Biochemist: The target is a putative quinol monooxygenase from Sphingomonadaceae: MPDLQHGSIATLIEFTVDVARLDEFLAYMAEVAPGTRSFAGNLGFWTYADPENPAHVVHHVAWDSLASQLRYMEWRESTGVFDMIRSFIIEGPQLTYWQLTDIY

The starting nanobody, numbered sequentially, is: DVQLVESGGGVVQPGGSLRLSCVASGYTFRGLIMGWYRQAPGKEREKVAHIFLRGLTDYADSAKGRFTISRDESKNTVYLQMNSLRPEDTAAYYCRAFDLDRFLFYWGQGTLVTVSS

Structural biologist: All the structures here are computed models, so the binding outcomes are predictions rather than measurements.

Biochemist: The first mutant is F105Y, in the nanobody's CDR3. F105 lies against the target's helical residues M73, E74, E77 and F82. What does adding a hydroxyl do?

Structural biologist: The modelled interface deteriorates sharply, and the nanobody cannot be placed reliably. The site may lack room for the hydroxyl, or a suitable partner for it.

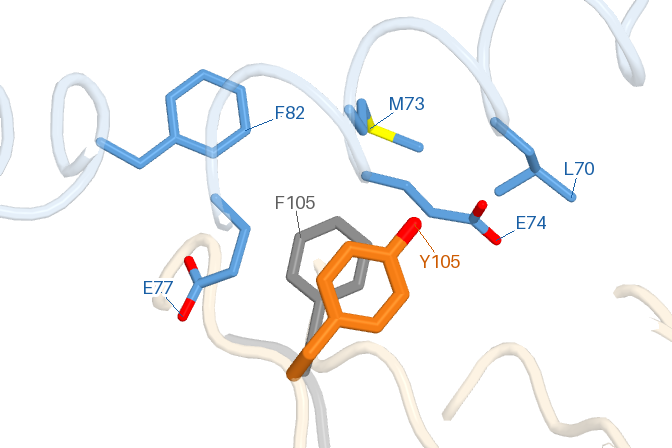
F105Y beside target L70, M73, E74, E77 and F82, with the old side chain gray, the new one orange and the target's residues blue. In every panel, a dashed line is a polar contact in that particular model; the text counts only contacts that most of the models share.

Biochemist: What about D58L with R96N? In CDR2, D58 grazes target A67, while R96 in CDR3 forms salt bridges with target E74 and E77.

Structural biologist: The modelled interface deteriorates, leaving the binding position uncertain. Asparagine is too short and lacks the charge to replace those salt bridges, which is the likelier cause, though D58L could contribute.

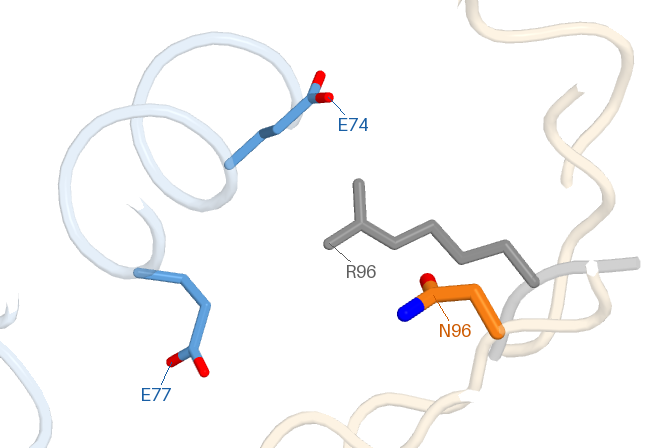
R96N with target E74 and E77.

Biochemist: R54, in CDR2, only brushes Y97 on a target strand. How does R54Y fare?

Structural biologist: It makes the modelled interface deteriorate. Tyrosine has the same marginal contact with Y97, so the contacts don't explain the loss.

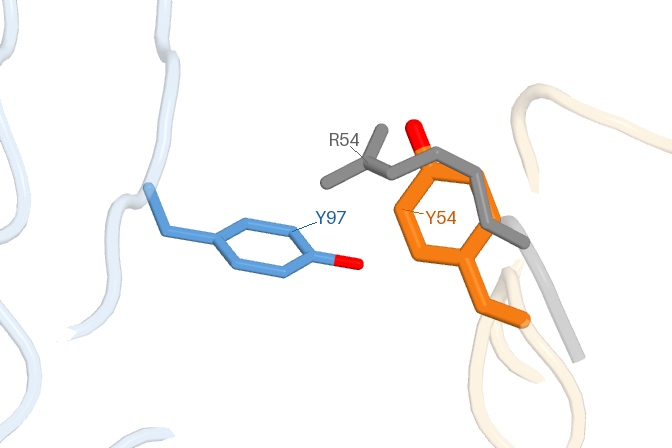
R54Y near target Y97.

Biochemist: And F105V, replacing the ring that rests on target M73, E74, E77 and F82?

Structural biologist: The deterioration is severe, with no dependable model of the complex. Valine is hydrophobic but probably too short to span that surface. Alongside the tyrosine result, this suggests a close fit to phenylalanine.

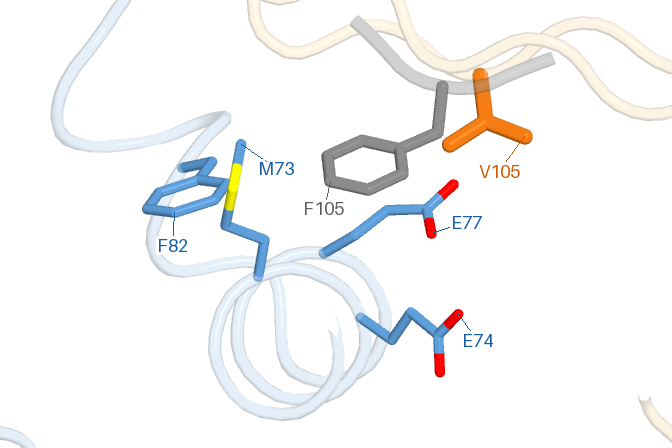
F105V with target M73, E74, E77 and F82.

Biochemist: L56, in CDR2, just reaches target L66. What happens with L56Y?

Structural biologist: The modelled interface holds steady. Tyrosine makes fuller contact with L66, but that brings no evident benefit, so the starting design remains the current lead.

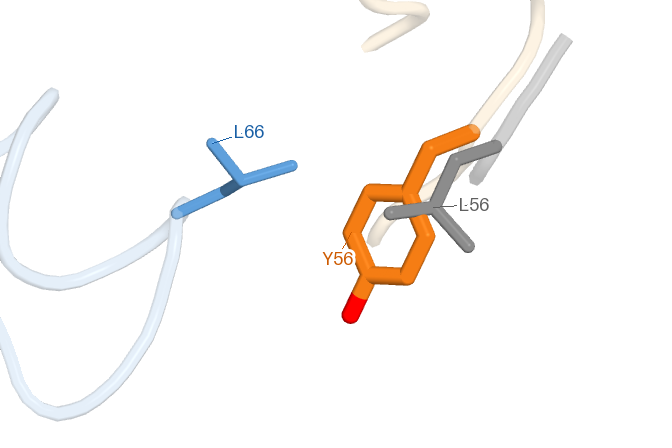
L56Y beside target L66.

Biochemist: Next is F103L in CDR3. F103 contacts target M73, F82, P93 and L95, and its backbone hydrogen-bonds to target R86.

Structural biologist: The modelled interface improves, making this mutant the current lead. Leucine keeps only the contact with P93, so its own contacts don't explain the gain. Perhaps the smaller side chain lets the loop settle more comfortably.

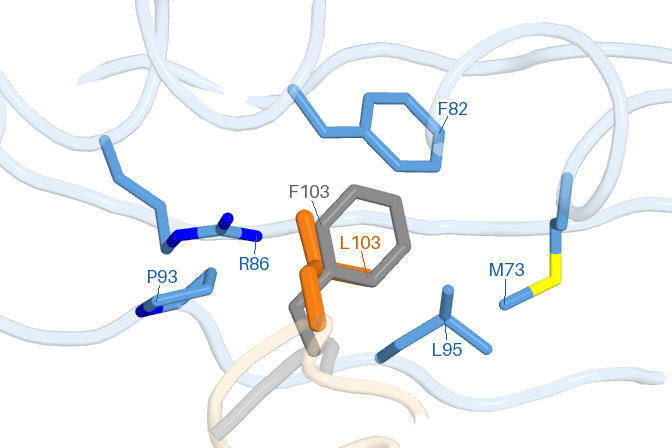
F103L among target M73, F82, R86, P93 and L95.

Biochemist: On that new lead, CDR3's L100 touches target M73, L95 and Y97. What does L100T do?

Structural biologist: There is little change in the modelled interface, and L100 stays. Threonine still contacts L95 and adds a hydrogen bond between their backbones, while the binder's L103 reaches L95 and F105 reaches target L70. These gains may offset the lost hydrophobic surface.

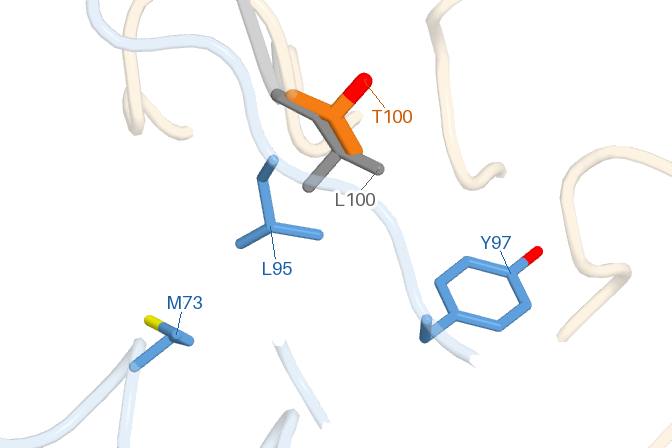
L100T with target M73, L95 and Y97.

Biochemist: Suppose I33Q is combined with L103Y. I33, in CDR1, rests on target L70, and L103 on target P93.

Structural biologist: The modelled interface comes out about level, so neither edit is kept. Glutamine only skims target Y97. Tyrosine meets target F82, I85 and P93, with a backbone hydrogen bond to R86, and the binder's R54 engages Y97. A ring can apparently fit at 103, though the two edits may mask each other.

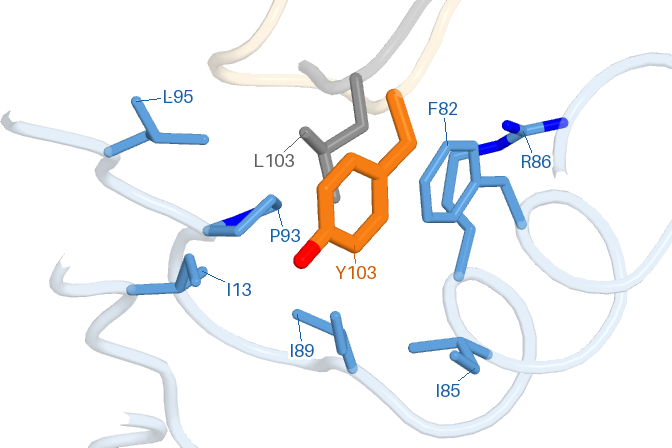
L103Y among target I13, F82, I85, R86, I89, P93 and L95.

Biochemist: D101, in CDR3, sits at the fringe of the target's G92 and P93. What about D101V?

Structural biologist: With valine, the modelled interface deteriorates. It hardly reaches P93, so the contacts say little. This loop position may prefer a polar side chain, or one unbranched near the backbone.

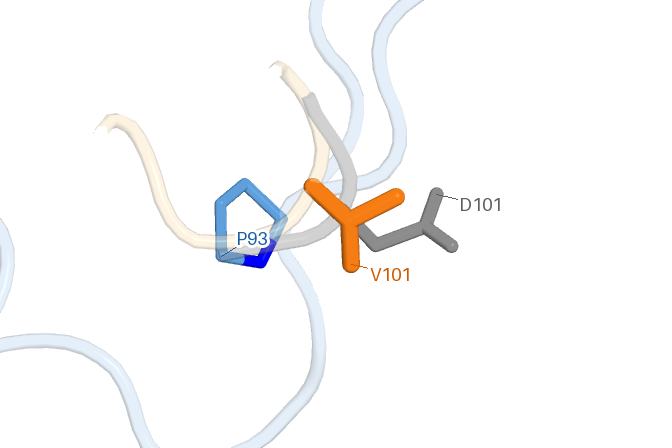
D101V near target P93.

Biochemist: Does I33V matter, trimming the side chain that touches target L70?

Structural biologist: The modelled interface is essentially unchanged, and I33 stays. Valine makes no consistent contact with the target, suggesting that the L70 contact from this position contributes little.

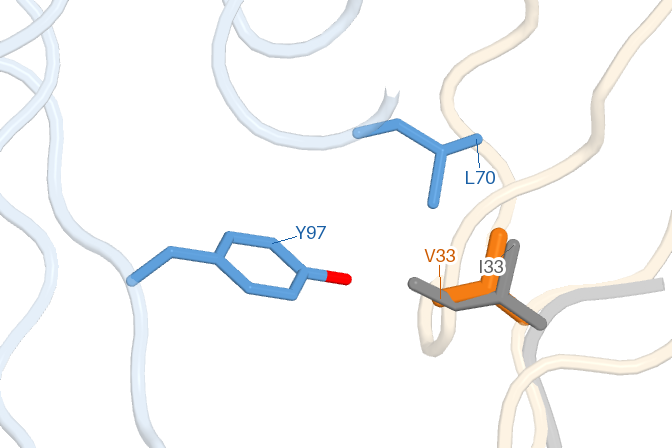
I33V with target L70 and Y97.

Biochemist: Then comes F52P in CDR2, where the ring covers target L66, L70 and Y97.

Structural biologist: Here the modelled interface deteriorates drastically, and no trustworthy arrangement emerges. Proline removes a broad hydrophobic surface and constrains the backbone, and either could be responsible.

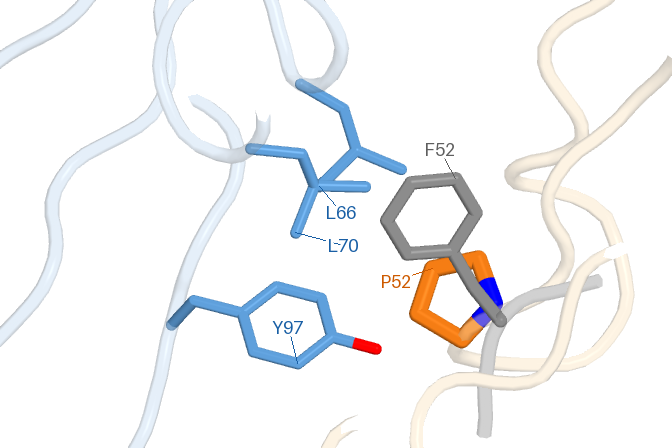
F52P with target L66, L70 and Y97.

Biochemist: How about D101N with L104K? D101 is marginally in contact with target G92 and P93, and L104, also in CDR3, leans on target R86.

Structural biologist: The modelled interface improves greatly, and both edits enter the current lead. The backbone of N101 hydrogen-bonds to R86, and K104 forms a salt bridge with target D83. The binder's R30 also engages G92 and P93, although its F52 leaves target L70 and its L53 loses a hydrogen bond to target Y97. A more positive loop plausibly suits the acidic helix, but the credit cannot be divided between the edits.

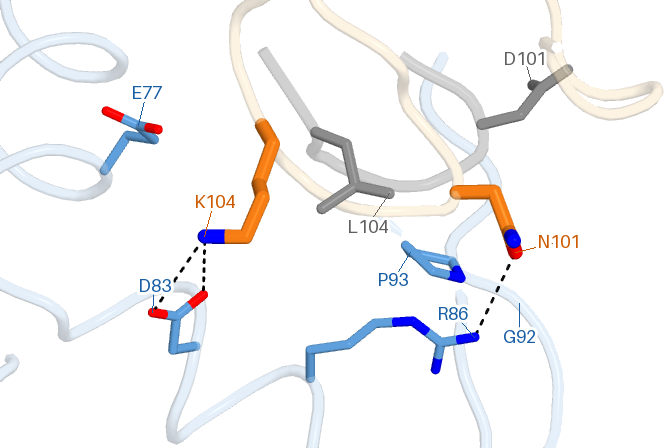
L104K and D101N with target E77, D83, R86, G92 and P93.

Biochemist: The next mutant pairs L53M with F105P. L53, in CDR2, contacts target Y97, and F105 now lies over target L70, M73, E74 and E77.

Structural biologist: A large deterioration follows, with the modelled interface too uncertain to describe. Losing F105 is the likely cause, given the other replacements there, but L53M is not tested alone.

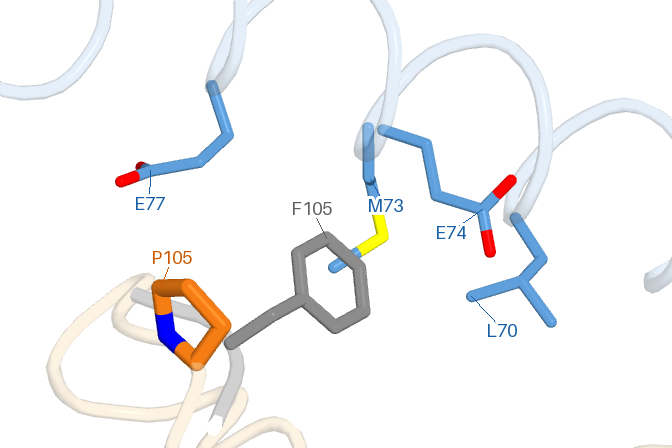
F105P with target L70, M73, E74 and E77.

Biochemist: What of R30M with K104E? R30, in CDR1, touches target G92 and hydrogen-bonds to the backbone of P93, while K104 pairs with target D83.

Structural biologist: The modelled interface deteriorates badly, and the nanobody shifts position. Methionine finds no lasting contact, and glutamate only grazes target R86. Replacing the salt bridge with a negative charge near D83 is probably costly, though R30's contacts disappear too.

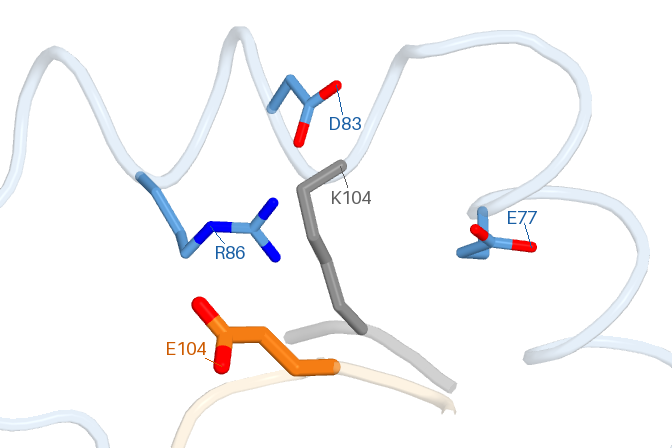
K104E with target E77, D83 and R86.

Biochemist: And I33W with K104R? I33 now touches target M73 and Y97, and K104 has its salt bridge to target D83.

Structural biologist: This pair makes the modelled interface deteriorate steeply. Tryptophan spreads over target L66, Q69, L70 and Y97, while the binder's F52 loses Y97 and R30 loses its contacts. Arginine lies against the target's positively charged R86 instead of pairing with D83. Crowding, repulsion or both could be to blame.

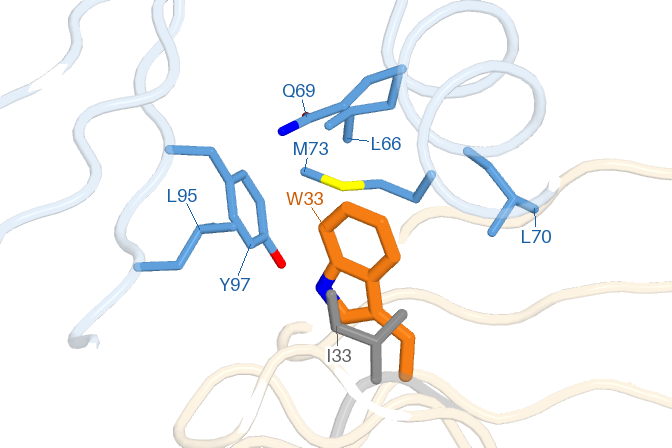
I33W among target L66, Q69, L70, M73, L95 and Y97.

Biochemist: In the current lead, R54 rests against target W98. What does R54G do?

Structural biologist: The modelled interface improves, and the edit joins the current lead. Glycine has no stable target contact, and the binder's R30 lets go of G92 and P93. However, F52 regains target L70, L53 reaches target L95, and L100 reaches target P93. Since tyrosine here fares worse than arginine, less bulk or more backbone freedom may help the neighbors fit.

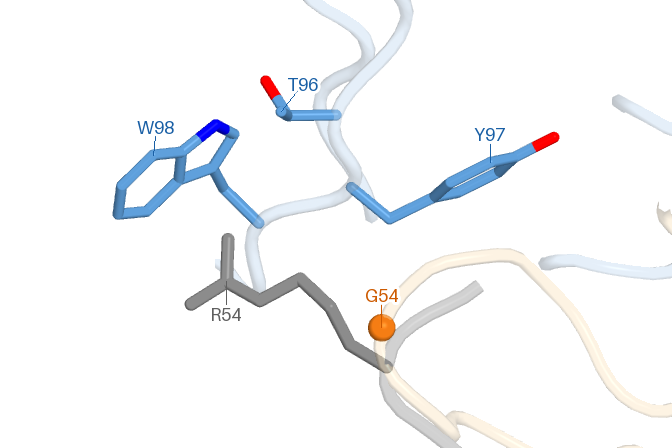
R54G beside target T96, Y97 and W98.

Biochemist: R102, in CDR3, makes only glancing contact with target R86. What happens with R102I?

Structural biologist: The result is a deterioration of the modelled interface. Isoleucine is just as peripheral, but the binder's F52, L53 and L100 lose their contacts with target L70, Y97 and P93, respectively. The effect seems indirect, perhaps through loop shape or charge.

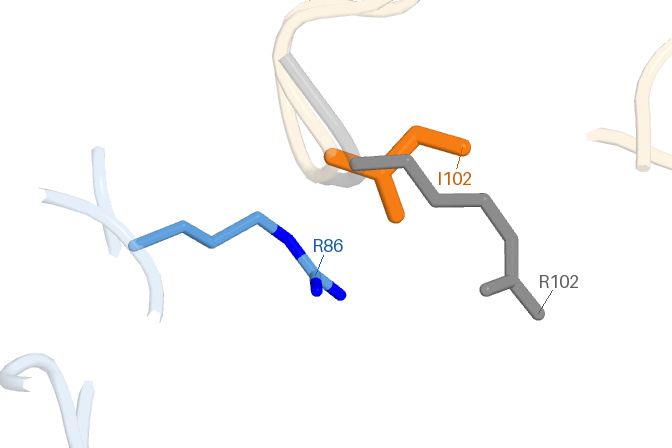
R102I near target R86.

Biochemist: Which design comes out best overall?

Structural biologist: The one carrying R54G, D101N, F103L and L104K. Its modelled interface is greatly improved over the start and is predicted with confidence.

Its sequence is: DVQLVESGGGVVQPGGSLRLSCVASGYTFRGLIMGWYRQAPGKEREKVAHIFLGGLTDYADSAKGRFTISRDESKNTVYLQMNSLRPEDTAAYYCRAFDLNRLKFYWGQGTLVTVSS

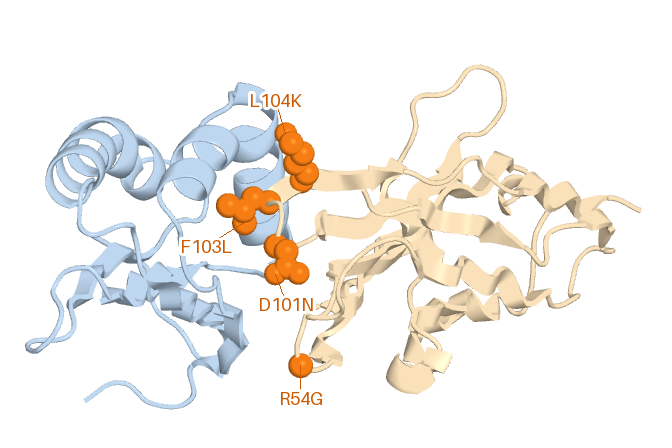
The final complex, with the target pale blue, the binder pale orange and the side chains that differ from the start as orange spheres.

Biochemist: So what does this target want from a binder?

Structural biologist: The predictions favor hydrophobic coverage of its helices and neighboring strands. The binder's F105 lies over target L70, M73, E74 and E77, and F52 over L66, L70 and Y97. Around these rings, F98 meets target M73 and F82, while L53 and L100 cover the strand at L95. At binder position 103, leucine is preferred to phenylalanine.

They also favor positive charges that reach the target's acidic residues, with binder R96 at E74 and K104 at D83, although both are only ever edited alongside another position. The binder's Y37 hydrogen-bonds to E74, and the backbone of N101 to R86. Glycine suits binder position 54, while modest changes at 33, 56 and 100 make little difference.

The models argue against replacing F105, or putting proline at 52, tyrosine at 54, valine at 101 or isoleucine at 102. Less certainly, they disfavor removing the charge at 96, tryptophan at 33, and glutamate or arginine at 104, where a side chain must fit between the target's oppositely charged D83 and R86.